# Mutating a minibinder against a Sel1 repeat-containing protein

The binder covered a largely helical face of a Sel1 repeat-containing protein, where exposed aromatic side chains lay among charged ones. The starting design was a 71-residue minibinder with two helices.

Target: MADMEEKIQYMLDLCEQGDPDACALMGKELFFGWNLKQDLDKAFRYLTVAAECGHDLSQFLLGSMYGSGRGTEKNPELAYKWFLAAAEQGIAEAMYNVACYLMGKGGEEDRALAKEWLVKSANAGYDSAYDMLSDLDD

Starting design: MFRRKRKKSKGNSPLSKKIRKRFYKAYEKFLREQAEDYGGDEDLVDEMLENIDGIVDLLVEEELEFIEFLE

The predicted pose of the binder on its target:
């Protein structure tokens, strides 16, 4: 118990120093509130550090925060940016989310790019992307 | 870094199942709040919820490793 509390405080101190690995882990923990009390403001700050350093799950969670407006103001464009970064790292769910955003914009180029992302998402194991692809082919 | 590369993990322990259920519930909340940005269709949200196993697997894997670090 005391050892666990000391380990948690050590990680939080690293987050305040900008350590991206600590930020990825503690950002997730503060986001969900599993081992720590939820703190979406800190989660947003730490996940941003980790996402900027290329942590794929942190990029996905940060996109979710911008998309939902939790811990930051809702911003669909920044949600798209971060989902795109996660998608480029192979997160199939992020690929699907990118495609959905593009289809919501409604342009012909947007739909073509969305289709490319749906193919990648399906190939990465997100089977529902196949259903969306079928709808786009009509 | 605690873990730089993902390993596929599907724990069937009671702890893993508890963690999975909690992450599913938390992520459902986020998806429903995002629905407006993706067209607002309840069927799309339900479809996305049926297909979040990949994200939940990653979350459970990292959570189990963090719990091990704390011990």
């Amino acid at each position: 118990m005391a050892d666990m509390e000391e380990k948690i405080q050590y990680m939080l101190d690293l987050c305040e120093q900008g350590d991206p690995d600590a930020c990825a882990l503690m950002g997730k923990e503060l986001f969900f509130g599993w081992n720590l009390k939820q703190d979406l403001d800190k989660a947003f700050r730490y996940l941003t550090v980790a996402a900027e350093c290329g942590h794929d799950l942190s990029q996905f969670l940060l996109g979710s925060m911008y998309g939902s407006g939790r811990g930051t103001e809702k911003n669909p464009e920044l949600a798209y940016k971060w989902f795109l970064a996660a998608a480029e790292q192979g997160i199939a769910e992020a690929m699907y989310n990118v495609a959905c955003y593009l289809m919501g914009k409604g342009g012909e180029e947007d739909r073509a790019l969305a289709k490319e992302w749906l193919v990648k998402s399906a190939n990465a194991g997100y089977d529902s992307a196949y259903d969306m692809l079928s709808d786009l082919d009509d | 870094m605690f873990r730089r590369k993902r390993k596929k993990s599907k724990g069937n322990s009671p702890l893993s199942k508890k963690i999975r259920k909690r992450f599913y519930k938390a992520y459902e909340k986020f998806l429903r709040e995002q629905a407006e940005d993706y067209g607002g269709d309840e069927d799309l949200v339900d479809e996305m919820l049926e297909n979040i196993d990949g994200i939940v697997d990653l979350l459970v894997e990292e959570e189990l490793e963090f719990i091990e670090f704390l011990e």

The binder's first helix lay against target Phe32, Trp34 and Arg70. Its second ran from target Tyr126 and Glu93, past Lys28, to Met11. Nothing was measured: all structures and effects on binding were model predictions. Each mutant was built on the running best and compared with it, and mutations always refer to the binder.

## Phe2→Met + Glu47→Gln + Phe66→Arg

This mutant was less likely to bind, by the model, and had no reliable pose. Phe66 had rested against target Met26, Glu29 and Asn35, whereas the other two residues had only grazed the target. Putting a charge beside the methionine may have been costly, though that change was not tested alone.

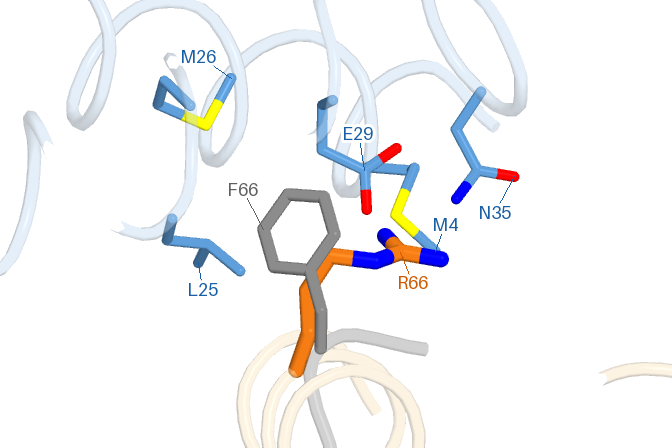
Phe66→Arg near target Met26, Glu29 and Asn35, with the old side chain gray, the new one orange and target residues blue. Only one of the repeated predictions is pictured each time, with dashes for its possible hydrogen bonds; the discussion ignores those that don't recur across predictions.

## Ile55→Leu + Phe66→Leu + Glu71→Asp

The modelled interface held about level. Leu55 kept target Phe60 and Glu93 but lost Ile91, Leu66 kept target Met26 and Glu29 but lost Asn35, and position 71 remained peripheral. Leucine apparently preserved enough hydrophobic contact at both sites. The starting design remained the running best.

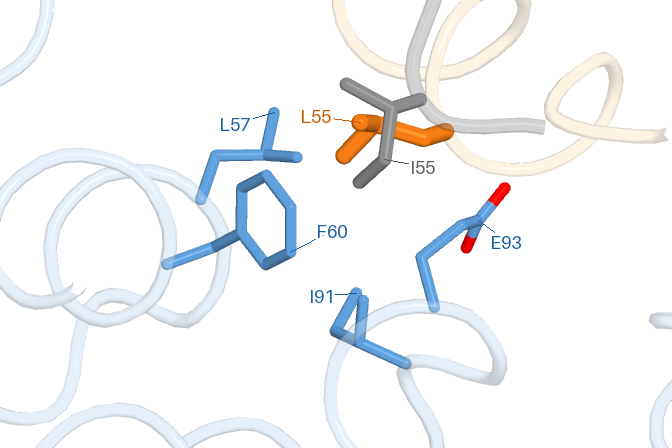
Ile55→Leu beside target Phe60, Ile91 and Glu93.

## Phe23→Ala + Gly54→Gln

By the model, this pair was far more likely to bind, and it became the running best. Gly54 had offered only a backbone hydrogen bond to target Glu93. Gln54 lay against target Ile91 and hydrogen-bonded to the backbone of Gly90 and Ala92, a good use of its long, polar side chain.

Position 23 moved from target Phe32 to Trp34 as the pose shifted, and binder Tyr27 gained a hydrogen bond to target Glu93. Removing the bulky ring may have let the helices resettle, but the two mutations could not be credited separately.

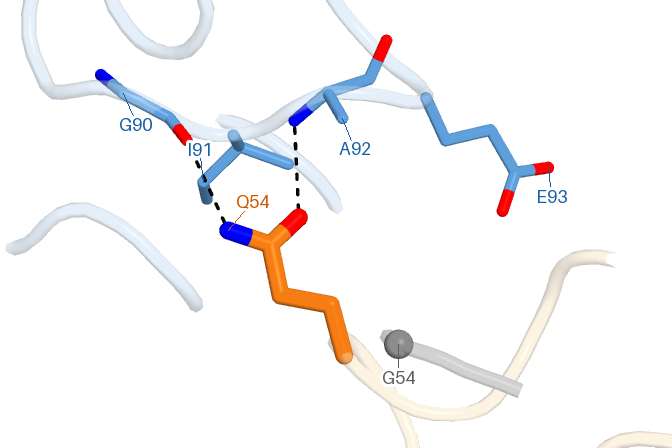
Gly54→Gln with target Gly90, Ile91, Ala92 and Glu93.

## Phe2→Tyr + Glu47→Trp + Asn51→Trp

The modelled interface deteriorated. Trp51 spread across target Ala92, Tyr96 and Tyr126, and Trp47 also met Tyr96. However, both replaced residues had hydrogen-bonded to target Ser128, and Asn51 to the Asp127 backbone too. Tyr2 left target Pro20 and gained a backbone hydrogen bond to Cys53. The added aromatic surface seemingly did not repay the lost polar contacts.

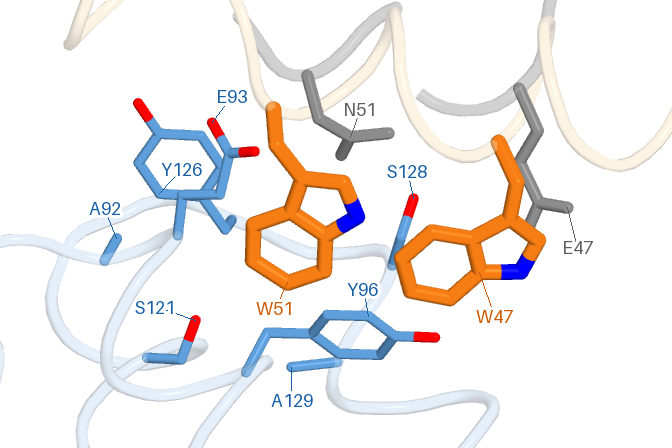
Asn51→Trp and Glu47→Trp near target Tyr96, Tyr126 and Ser128.

## Tyr38→His + Glu63→Asp + Phe69→Leu

These mutations left the design less likely to bind, by the model. His38 lost the tyrosine's hydrogen bond to the backbone of target Gly67. Leu69 kept target Met11 but no longer reached Lys7 or Tyr10. Asp63 retained the glutamate's contacts, including its salt bridge to target Lys28, so the visible losses lay at the other two sites.

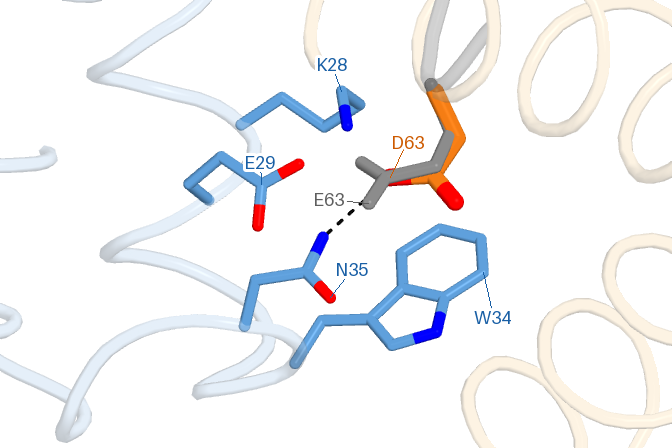
Glu63→Asp among target Lys28, Glu29, Trp34 and Asn35.

## Glu47→His + Leu59→Val + Glu63→Leu

The modelled interface deteriorated sharply, leaving no dependable pose. Leucine could replace neither Glu63's salt bridge to target Lys28 nor its hydrogen bond to Asn35. Valine shortened a side chain that had touched target Lys28, Phe32 and Leu57, and Glu47 had bonded to target Ser128. Weakening two neighboring central contacts together was a plausible cause.

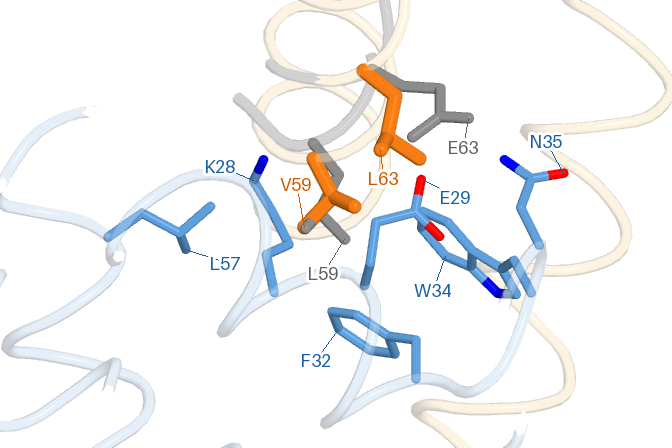
Leu59→Val and Glu63→Leu near target Lys28, Phe32, Asn35 and Leu57.

## Arg6→Lys + Arg22→Glu + Glu62→Asp

The modelled interface improved, and all three mutations entered the running best. Glu22 kept arginine's contact with target Trp34 and added a hydrogen bond, as a carboxylate can with an indole NH. Asp62 left target Leu57 but still touched Lys28 and bonded to His55. Lys6 gave up a salt bridge to target Asp56, while binder Ile19 and Leu59 gained contact with target Trp34. A closer fit around that tryptophan may have outweighed the losses.

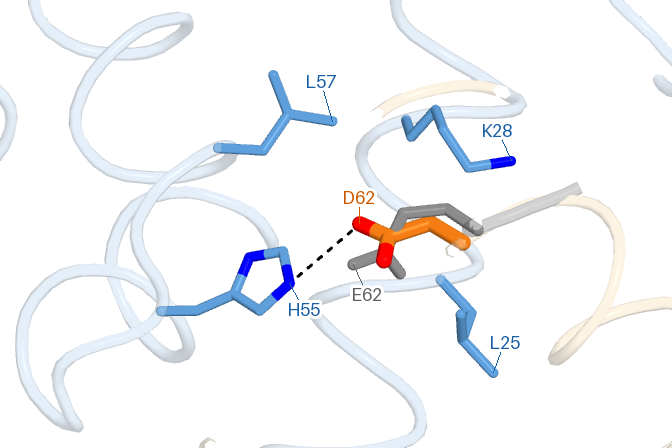
Glu62→Asp beside target Lys28, His55 and Leu57.

## Glu22→Asp + Asp62→Glu + Phe69→Tyr

Binding became less likely, by the model. The shorter Asp22 touched target Trp34 without hydrogen-bonding to it, and binder Ile19 lost that ring too, suggesting that glutamate's reach mattered. Glu62 kept the same partners as aspartate. Tyr69 stayed on target Met11 and traded Tyr10 for Lys7.

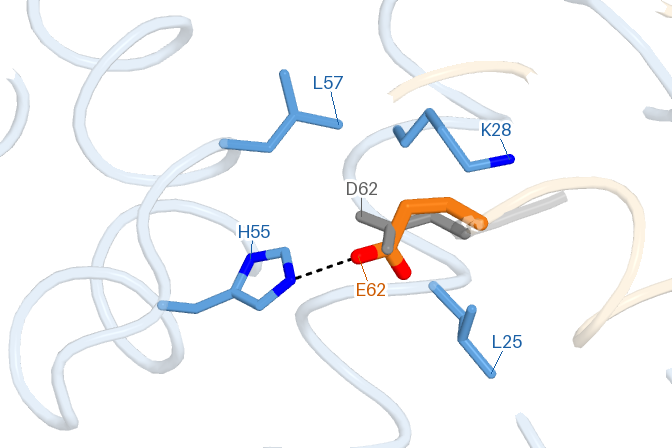
Asp62→Glu next to target Lys28 and His55.

## Ala26→Glu + Tyr38→Phe + Leu58→Ile

The modelled interface was essentially no better or worse, although the pose shifted. Glu26 added a salt bridge to target Arg70 and a hydrogen bond to Gln38, and Phe38 found target Cys100 and Tyr101. Meanwhile, Ile58 left target Ile91, and binder Glu22 and Tyr27 stopped packing against target Trp34 and Phe32, respectively. Gains and losses appeared to cancel, and nothing was carried forward.

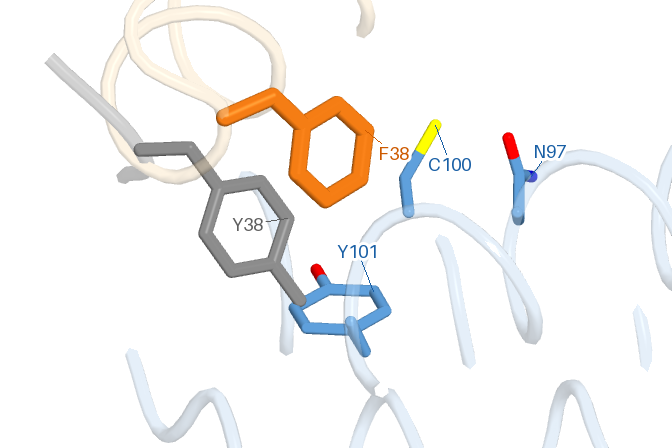
Tyr38→Phe near target Cys100 and Tyr101, with the old binder laid onto the new pose.

## Glu47→Gln + Gln54→Leu + Glu63→Asn

By the model, this mutant was much less likely to bind. Leu54, unable to form glutamine's hydrogen bonds, moved to target Gly125 and Tyr126. Neutral Asn63 bonded to target Glu29 but lost the Lys28 salt bridge, and binder Glu22 came away from target Trp34. Gln47 removed a like-charge pairing with target Asp131 and bonded to Tyr96, which apparently could not compensate.

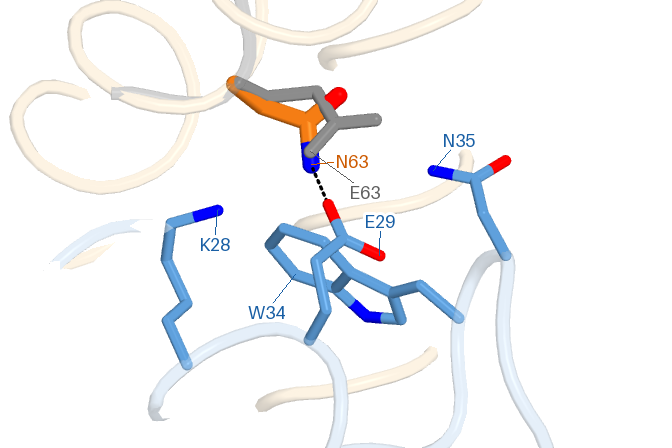
Glu63→Asn with target Lys28, Glu29, Trp34 and Asn35.

## Ala23→Tyr + Gln54→Ser + Asp62→Glu

A large deterioration of the modelled interface followed. Tyr23 added contacts with target Lys28 and Phe32, but binder Glu22 and Tyr27 lost their hydrogen bonds to target Trp34 and Glu93. Ser54 made only a backbone hydrogen bond to target Glu93, and Glu62 came near the like-charged target Asp56. The result echoed the starting design, which also had a ring at 23 and little reach at 54.

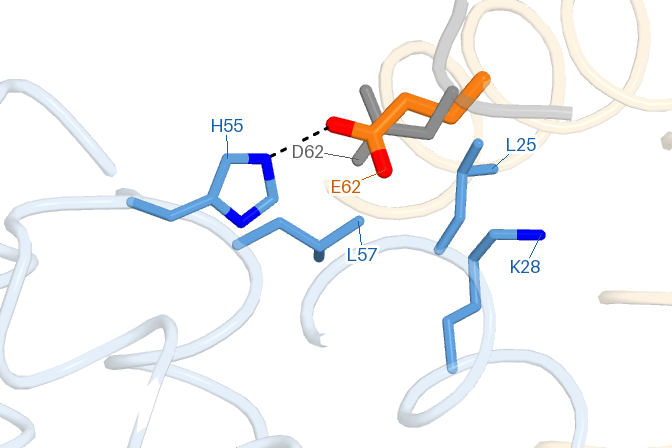
Asp62→Glu near target Leu25, Lys28 and His55.

## Ile55→Phe + Glu63→Trp + Glu65→Leu

The design became far less likely to bind, by the model, and could not be placed reliably. Ile55 had touched target Phe60, and Glu65 target Leu25. Trp63 put a large, uncharged ring where a carboxylate had paired with target Lys28. Both the missing charge and crowding could have contributed.

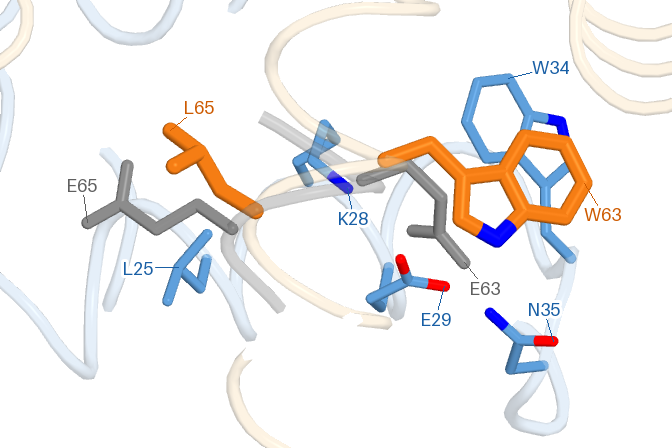
Glu63→Trp and Glu65→Leu beside target Leu25, Lys28 and Trp34.

## Glu63→Phe + Glu65→Thr + Phe66→Ile

The modelled interface deteriorated severely, with no trustworthy pose. Phe63 removed the charge facing target Lys28, while Ile66 replaced a ring spanning target Leu25, Met26, Glu29 and Asn35. Threonine and isoleucine also branch close to the backbone, which may have weakened this stretch of helix.

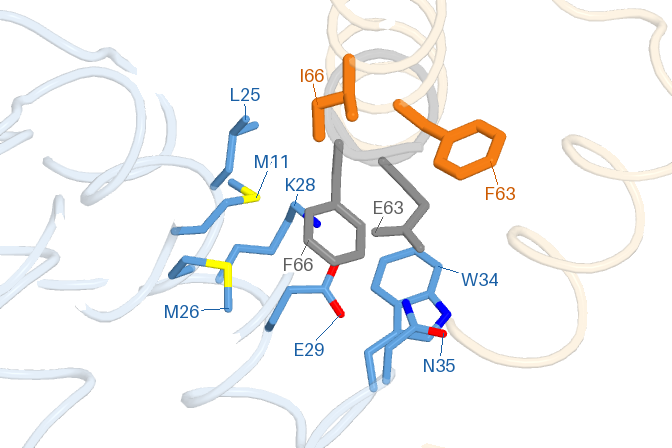
Glu63→Phe and Phe66→Ile near target Met26, Lys28 and Asn35, with the mutant laid onto the earlier pose.

## Leu31→Phe + Ile55→Met + Glu71→Asp

Binding was much less likely, by the model, and no convincing pose emerged. Leu31 had only brushed target Glu93, Ile55 had rested on target Phe60, and Glu71 had bonded to target Lys7 through the backbone. These modest contacts did not explain so large a drop, and Asp71 had been tolerated earlier.

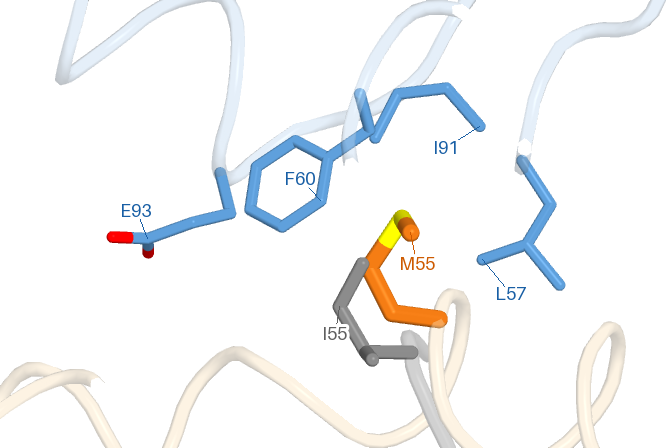
Ile55→Met among target Leu57, Phe60 and Ile91.

## Phe2→Gln + Phe69→Val + Leu70→Asp

With these mutations the modelled interface deteriorated. Phe2 had covered a patch including target Pro20, Ala24 and Cys53, where Gln2 found no lasting contact. Val69 still reached target Tyr10 and Met11, but binder positions 70 and 71 lost their backbone hydrogen bonds to target Lys7. Polar replacements probably loosened both ends of the binder.

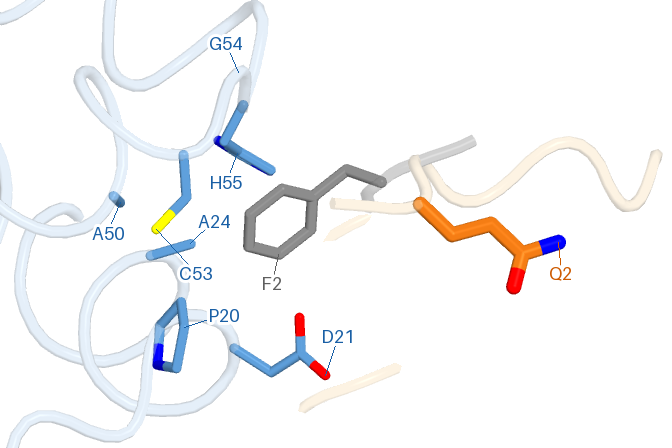
Phe2→Gln near target Pro20, Ala24, Cys53 and His55.

## Glu63→Pro + Phe69→Gln + Glu71→Gln

The model rated this mutant far less likely to bind and gave it no credible pose. Proline removed the charge facing target Lys28 and, lacking a backbone NH, may have disrupted the second helix. Gln69 replaced a ring that had lain on target Tyr10 and Met11, while Glu71 had contributed only a backbone hydrogen bond.

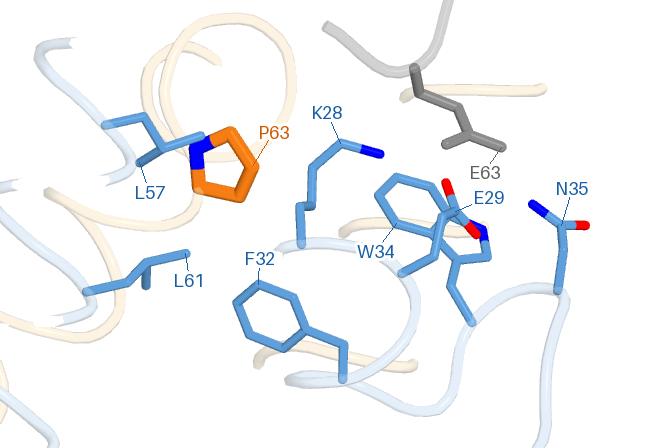
Glu63→Pro near target Lys28, Trp34 and Asn35, with the mutant laid onto the earlier pose.

## Gln34→Glu + Asp37→Glu + Met48→Arg

The modelled interface improved, and this mutant became the running best. Met48 had scarcely reached target Glu93, whereas Arg48 formed a salt bridge with it. Glu34 hydrogen-bonded to target Ser68, where glutamine had made no stable contact, and position 37 stayed clear of the target. Binder Phe30 and Tyr38 also settled against target Arg70. Giving underused positions complementary polar partners probably helped.

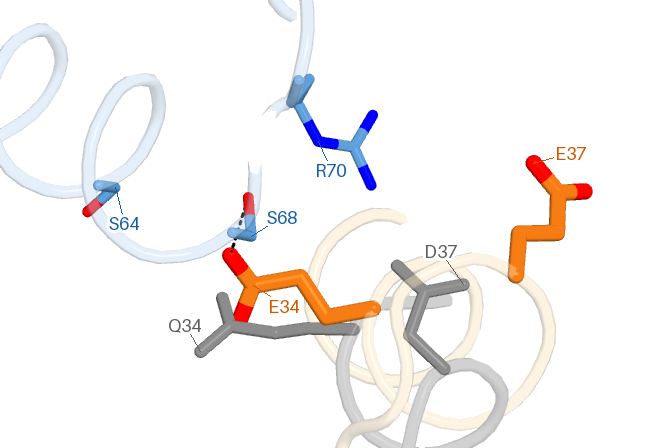
Gln34→Glu and Asp37→Glu with target Ser64, Ser68 and Arg70.

## The resulting design

That mutant was the overall best. It had a confidently predicted interface and was far more likely to bind than the start, by the model. It carried Arg6→Lys + Arg22→Glu + Phe23→Ala + Gln34→Glu + Asp37→Glu + Met48→Arg + Gly54→Gln + Glu62→Asp.

Final design: MFRRKKKKSKGNSPLSKKIRKEAYKAYEKFLREEAEEYGGDEDLVDERLENIDQIVDLLVEDELEFIEFLE

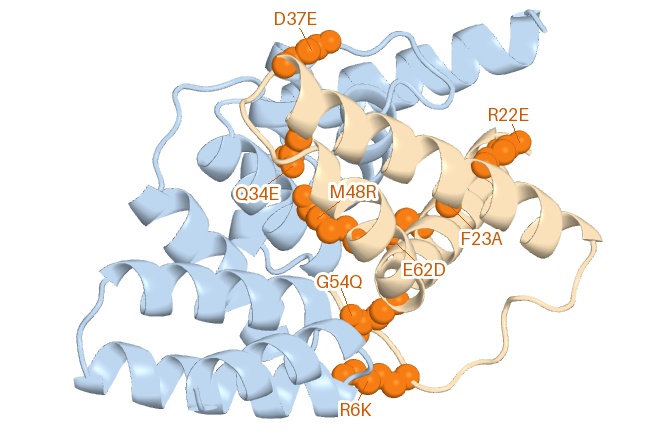
The final complex, with the target pale blue, the binder pale orange and side chains differing from the start as orange spheres.

## What the predictions favored

Because mutations came in groups, individual preferences remained inferences. The most consistent was an acid at binder position 63, facing target Lys28: every mutant lacking one fared far worse. The predictions also favored a small residue at 23 together with glutamine at 54, reaching the target backbone at Gly90 and Ala92.

Hydrophobic contact came from binder Phe2 near target Cys53, Tyr27, Phe30 and Leu59 around target Phe32, Ile55 on target Phe60, Phe66 on target Met26, and Phe69 on target Met11. Leucine was tolerated at 55 and 66. The favored polar pairs, binder first, were Glu22 with Trp34, Glu34 with Ser68, Arg48 with Glu93, Asn51 with Ser128, and Asp62 with His55.

The predictions argued against neutralizing position 63, placing large rings at 23 or 51, and making the hydrophobic contacts at 2, 66, 69 or 70 polar. Extra contacts did not help when they came at the expense of established hydrogen bonds.